Designing an antibody Fv against a DUF2997 protein

The target is a DUF2997 domain-containing protein from Olivibacter.

Target sequence: MPSFEIEAIINGIPQKVTVKTEETTDGVPYYVCSIAGEQVSEIRNDIDDTWLQLWGNLDKQSVKSIGEEIEKVHH

Starting design, numbered sequentially along each chain: VH: EVQLVQSGAEVKKPGSSVKVSCKASGYTFTNLVIHWVRQAPGQSLEWIGYINTGNGNTDYNQKFKNRATLTVDNPTNTAYMELSSLRSEDTAFYYCVNRNGSFDYWGQGTLVTVSS VL: DIQLTQSPSTLSASVGDRVTITCRASESINEDGVILLTWFQQKPGKAPKLLMYANNILASGVPSRFSGSGSGTEFTLTISSLQPDDFATYYCQQDYGELWSFGQGTKVEVK

The two are predicted to dock like this:
Amino acid sequence: MPSFEIEAIINGIPQKVTVKTEETTDGVPYYVCSIAGEQVSEIRNDIDDTWLQLWGNLDKQSVKSIGEEIEKVHH
Amino acid sequence: EVQLVQSGAEVKKPGSSVKVSCKASGYTFTNLVIHWVRQAPGQSLEWIGYINTGNGNTDYNQKFKNRATLTVDNPTNTAYMELSSLRSEDTAFYYCVNRNGSFDYWGQGTLVTVSS
Amino acid sequence: DIQLTQSPSTLSASVGDRVTITCRASESINEDGVILLTWFQQKPGKAPKLLMYANNILASGVPSRFSGSGSGTEFTLTISSLQPDDFATYYCQQDYGELWSFGQGTKVEVK
């Protein structure tokens, strides 16, 4: 799976986040997010265009920041 | 290896307070949310609240909001849960919980017994 | 607040049985989108262990005999062929709105 790097606001601080695209067994994409080689979250865009953490340690604001940067990469 | 090691069992009298520690190792402590959960013997799990170790922000189950205090000490990679005005109903195992990757990490649990 | 009610409270089963545990939510959990429902296994004297998150994603190292399904207000955990290691108590949990809540548990015990 290809990965890419973004810069997102994590707890108020810009950080480099490595993003790897994965799929559920149902074929639904989700994003595995790592900071400095340590996985911190798995996130997905919901049908209402909100970004949600499936599993992980980030707060809502950090998840939203990552999601917005992922959207920029896919444009 | 990620580990969460909690302080030992406590016996407390009604009306007193308890402070349970949770020391983390094997990952970067300051980027994480630590949850606290309790379980009375033979009963269901009950969420107490969380703390964001990066910025200190907390949120609590409304049931505990007036009695529970969650804190962190980042130099020692340690989270704390303090529960005040203890009652017999607070007798339970108290757990710290961290979610990292596709795993969850639970402390070993701290039994707090509240009795006269 | 979303209340979770599990059924049955206790289930007697034998090795090899198909076991189904139900978790019912007091209000619909995001039916066509992300479903933040988690299942845990707990054995006496030990902390809960993650089995499954986001409704149907197996946690690392969990055998494929465990599966999750459901939508709306009703969710199930299925063990396709019960093994000796599977006698335990199972809890569902939801994470909606950053406020966690847990079902009351289902004990699976030897028949």

All structures and outcomes here are computed predictions, and none comes from a laboratory measurement.

Step 1. Light Glu98Phe replaces a CDR-L3 residue that has no steady contact with the target. The modelled interface improves, and this design becomes the running best. The ring packs against target Asn57, Leu58 and Asp59, probably suiting this loop better than a negative charge near the aspartate. Elsewhere, light Tyr96 gains a hydrogen bond to target Lys60, while contacts with target Asn11 and Arg44 disappear.

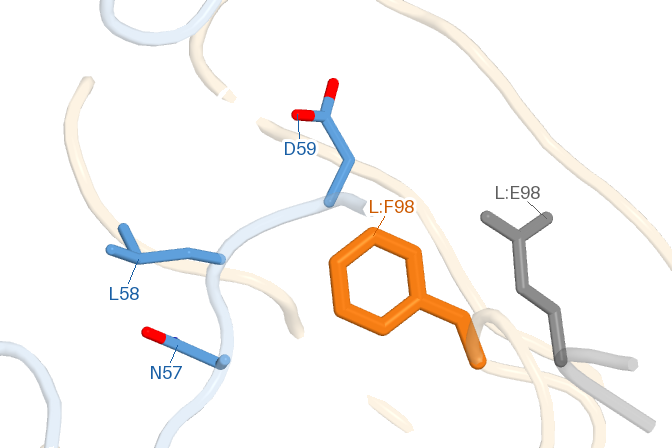
Light Glu98Phe beside target Asn57, Leu58 and Asp59, with the old binder laid onto the new pose (old side chain gray, new orange, target residues blue). In every panel, a dashed line is a polar contact in that particular model; the text counts only contacts that most of the models share.

Step 2. Heavy Asp104Tyr alters a CDR-H3 residue that packs against target Trp55. The result is a large predicted loss, so aspartate stays. The variant cannot be placed reliably on the target, which leaves the cause uncertain, though a bulky ring may crowd the space around the tryptophan.

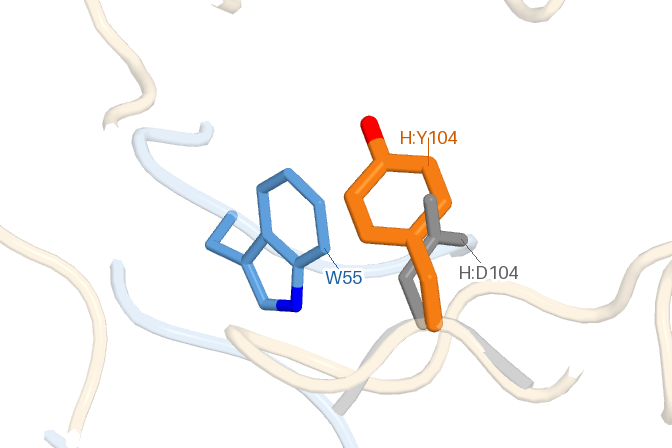
Heavy Asp104Tyr near target Trp55, with the variant laid onto the earlier pose.

Step 3. In CDR-L1, light Val34Trp changes a side chain resting on target Leu52. The variant scores below the running best and is dropped. Tryptophan only grazes target Asp46 and Leu52, and light Tyr96 loses its hydrogen bond. The fused rings seem to fit poorly against the leucine.

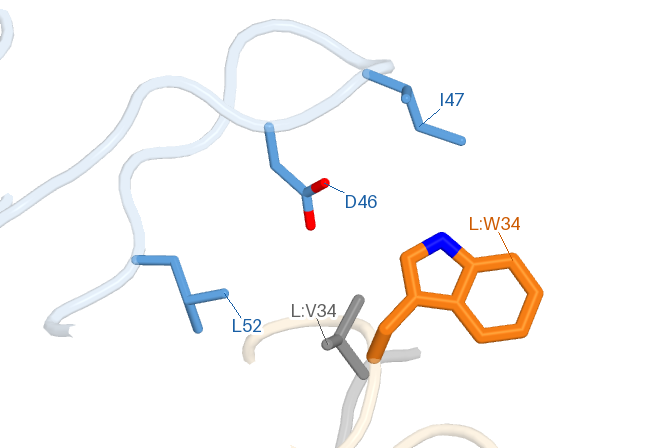
Light Val34Trp with target Asp46, Ile47 and Leu52.

Step 4. Heavy Ser102Gly removes a CDR-H3 side chain that just brushes target Gln39 and Trp55. This is predicted to weaken binding, and serine is kept. Glycine makes similarly faint contacts, now including target Glu42. These do not explain the loss, although a floppier loop might.

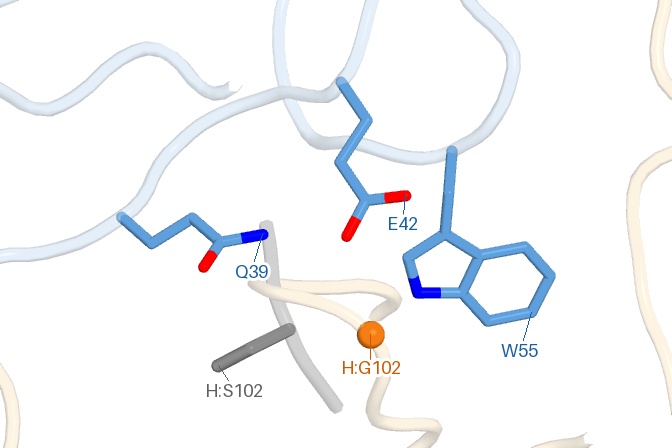
Heavy Ser102Gly with target Gln39, Glu42 and Trp55.

Step 5. Heavy Thr28Trp falls in CDR-H1, where threonine makes only glancing contact with target Glu38. The design scores far below the running best and is discarded. No dependable pose emerges, and losing so faint a contact hardly accounts for that.

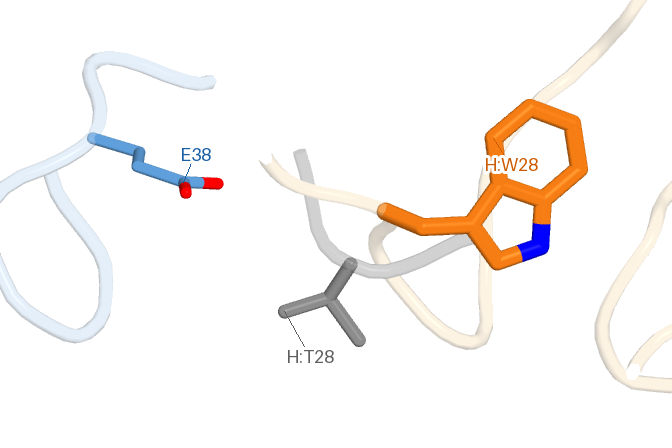
Heavy Thr28Trp near target Glu38, with the variant laid onto the earlier pose.

Step 6. Heavy Arg99Gln exchanges a CDR-H3 arginine that lies against target Trp55. The modelled interface deteriorates sharply, so arginine remains. The variant's position on the target is uncertain. Arginine's long, positively charged side chain often pairs well with aromatic rings, and shorter, neutral glutamine may be a poor substitute.

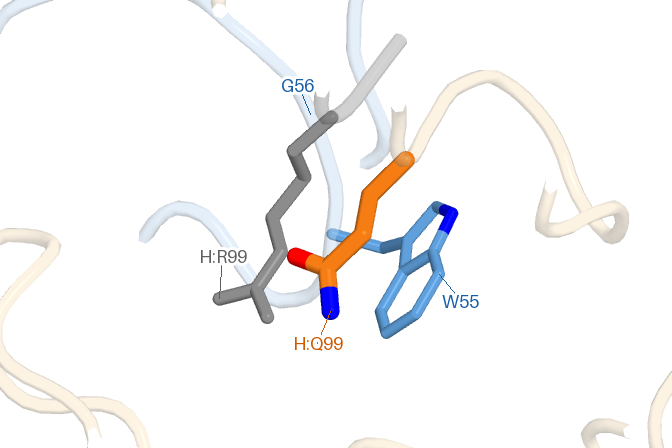
Heavy Arg99Gln with target Trp55 and Gly56.

Step 7. Next door, heavy Asn100Pro replaces a residue with a backbone hydrogen bond to target Trp55. The variant is predicted to bind worse and is set aside. Proline merely skims target Gln39, Trp55 and Asn57, and the light Tyr96 hydrogen bond also goes. Proline restricts the backbone and has no amide hydrogen, either of which could disrupt the bond to Trp55.

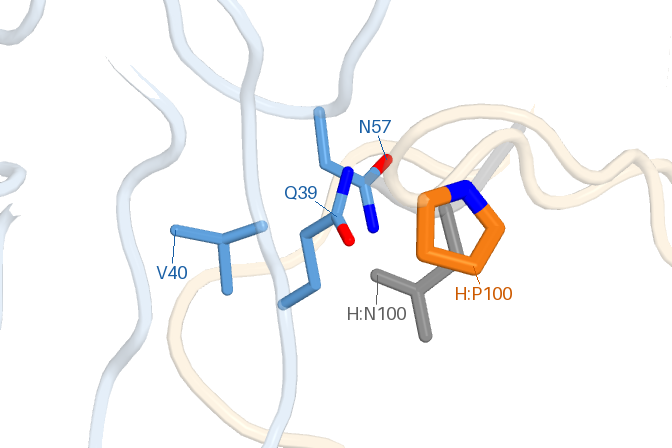
Heavy Asn100Pro with target Gln39, Val40 and Asn57.

Step 8. Heavy Ser102Arg returns to the serine that brushes target Gln39 and Trp55. A predicted gain makes this the new running best. Arginine packs against Gln39, which suggests that its length reaches surface that serine and glycine cannot. The gain comes even though light Tyr96 releases target Lys60 and light Phe98 slips off target Leu58.

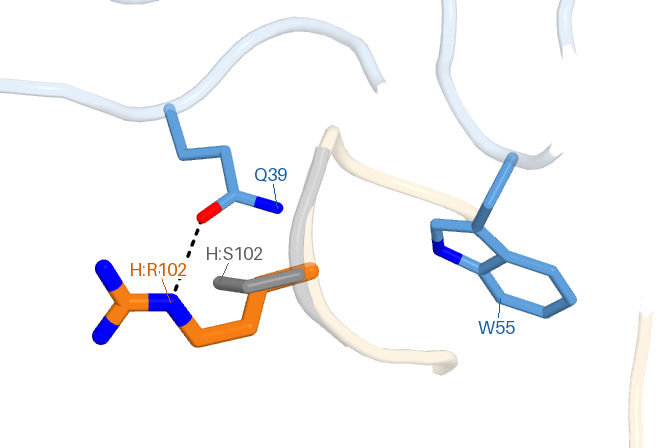
Heavy Ser102Arg with target Gln39 and Trp55.

Step 9. Light Gly97Phe adds a side chain at a CDR-L3 position with no consistent target contact. It is predicted to strengthen binding and is carried forward. The ring settles against target Gln53, Asp59, Lys60 and Val63, and both contacts lost in step 8 return. It probably covers exposed surface, since even a charged residue like lysine offers a carbon chain to pack on.

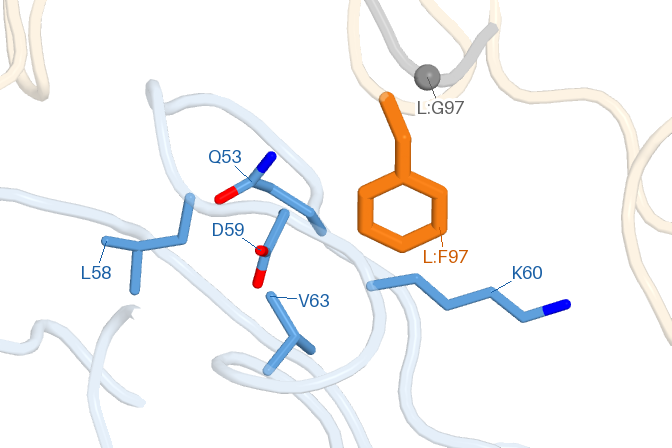
Light Gly97Phe with target Gln53, Leu58, Asp59, Lys60 and Val63.

Step 10. Light Val34Tyr revisits the valine on target Leu52. The prediction is essentially unchanged, so valine stays. Tyrosine packs on the same leucine and finds no further partner. Taken with step 3, this suggests that a single ring fits here but extra bulk earns nothing.

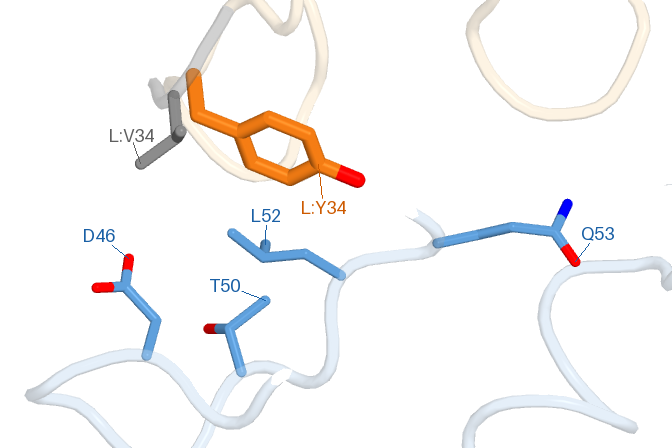
Light Val34Tyr with target Asp46, Thr50, Leu52 and Gln53.

Step 11. Light Phe97Leu replaces the ring lying against target Gln53, Asp59, Lys60 and Val63. A large predicted loss follows, and phenylalanine is retained. Leucine keeps only a faint touch on Lys60. Other contacts rearrange, with light-chain packing lost at target Thr50, Leu52 and Leu54 and new packing at target Ile10 and Trp55. Hydrophobicity alone appears insufficient, as the site seems to need a broad, flat side chain.

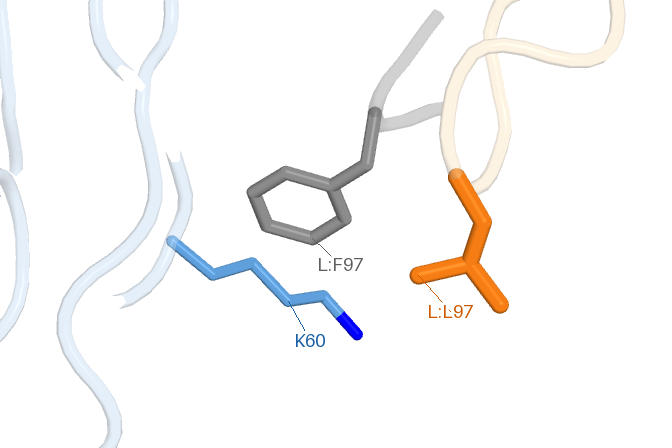
Light Phe97Leu near target Lys60, with the old binder laid onto the new pose.

Step 12. Heavy Arg99Gln is tried again, now alongside heavy Arg102 and light Phe97, with the original arginine still against target Trp55. The variant is predicted to bind much worse and is rejected. Glutamine does pack on Trp55, but heavy Asn100 and Gly101 lose their backbone hydrogen bonds. Heavy Arg102 leaves target Gln39 for a hydrogen bond to target Tyr30 and a salt bridge with target Glu42, and heavy Val33 meets target Asn57. Heavy Arg99 may therefore help hold the whole loop in position.

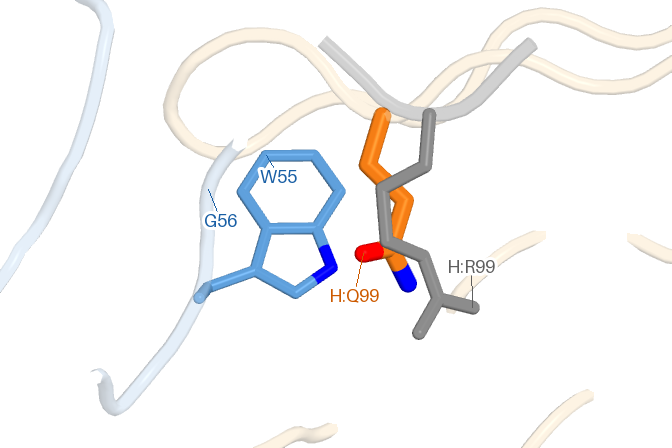
Heavy Arg99Gln with target Trp55 and Gly56.

Step 13. Heavy Gly101Val changes a CDR-H3 residue whose backbone hydrogen-bonds to target Gln39. It scores well below the running best, which keeps its glycine. Valine packs on target Gln39 and Val40, but the backbone bond switches to target Trp55, and heavy Arg102 loses its packing on Gln39. The branched side chain likely forces a less favorable loop shape.

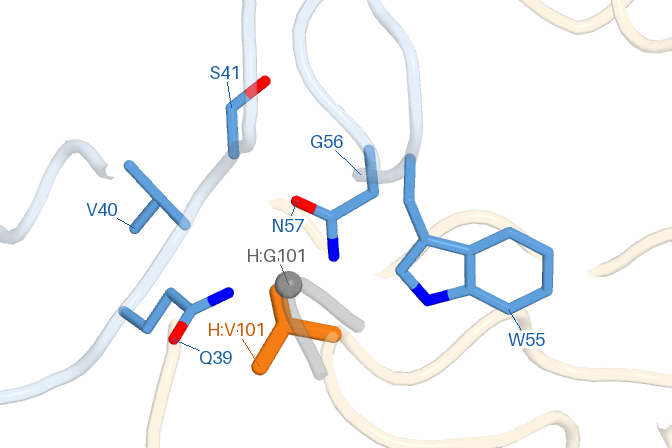
Heavy Gly101Val with target Gln39, Val40, Ser41, Trp55, Gly56 and Asn57.

Step 14. Light Tyr96Phe removes the hydroxyl from a CDR-L3 residue hydrogen-bonded to target Lys60. Predicted binding holds level, and tyrosine is left in place. Phenylalanine has no steady target contact, so the bond seems to contribute little, perhaps because water serves the lysine equally well.

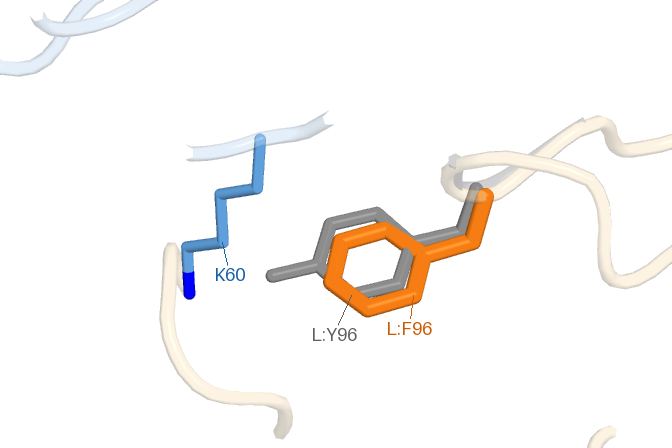
Light Tyr96Phe near target Lys60.

Step 15. Light Asp32Glu lengthens a CDR-L1 side chain that packs on target Thr50. The variant scores about the same and is not adopted. Glutamate forms a salt bridge with target Lys60 instead, apparently trading one modest contact for another.

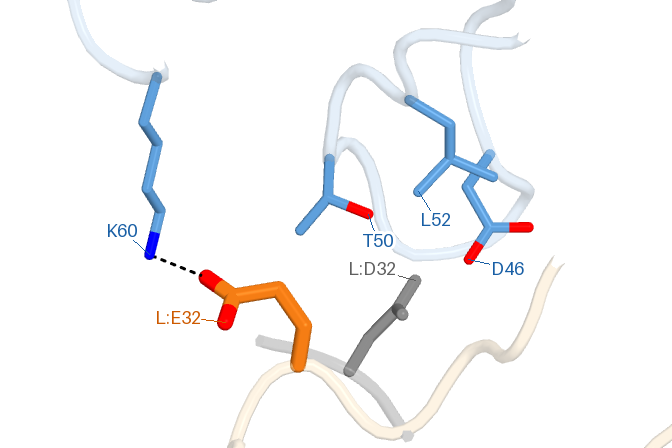
Light Asp32Glu with target Asp46, Thr50, Leu52 and Lys60.

Step 16. Light Ala54Ile enlarges a CDR-L2 residue that sits against target Leu54. The modelled interface deteriorates badly, so alanine stays. Isoleucine still meets that leucine, but the neighboring framework residue, light Tyr53, loses its hydrogen bond to target Glu42 and its packing on target Glu42 and Leu54. The added bulk probably wedges the surfaces apart.

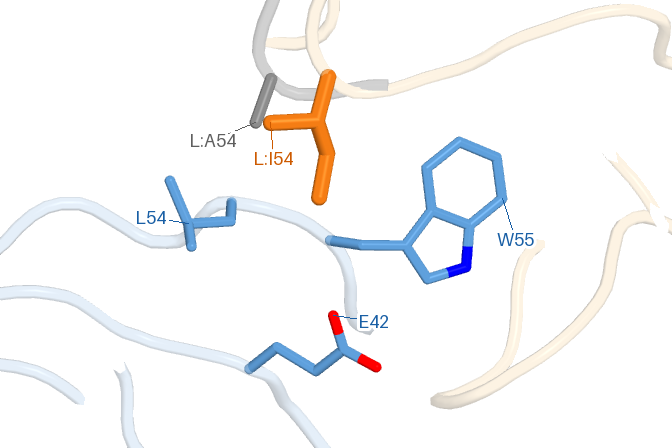
Light Ala54Ile with target Glu42, Leu54 and Trp55.

The best design overall comes from step 9 and combines light Glu98Phe, heavy Ser102Arg and light Gly97Phe. It has a confidently modelled interface and is predicted to bind far better than the starting design.

Final design: VH: EVQLVQSGAEVKKPGSSVKVSCKASGYTFTNLVIHWVRQAPGQSLEWIGYINTGNGNTDYNQKFKNRATLTVDNPTNTAYMELSSLRSEDTAFYYCVNRNGRFDYWGQGTLVTVSS VL: DIQLTQSPSTLSASVGDRVTITCRASESINEDGVILLTWFQQKPGKAPKLLMYANNILASGVPSRFSGSGSGTEFTLTISSLQPDDFATYYCQQDYFFLWSFGQGTKVEVK

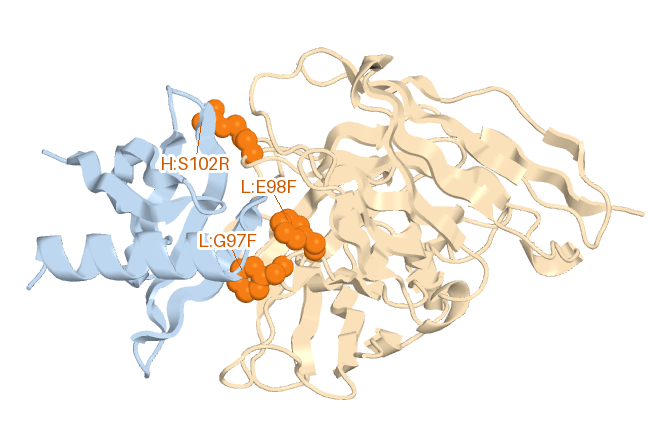
The whole final complex, with the target pale blue, the binder pale orange and the side chains that differ from the start as orange spheres.

The predictions favor a binder that encloses target Trp55 with heavy Arg99 and Asp104 and light Leu50 and Tyr53. CDR-H3 does best keeping heavy Asn100 and Gly101, whose backbones bond to target Trp55 and Gln39, with a long arginine at heavy 102 reaching Gln39. Aromatic rings at light 97 and 98 suit the target surface from Asn57 to Val63. Target Leu52 and Leu54 are well served by compact nonpolar side chains at light 34, 36 and 54, with light Tyr53 left free to reach target Glu42. The polar contacts that light 32 and 96 can make with target Lys60 appear optional.

The predictions disfavor added bulk at heavy 28, 101 and 104 and light 54, as well as tryptophan at light 34. They also argue against glutamine at heavy 99, proline at heavy 100, glycine at heavy 102 and leucine at light 97.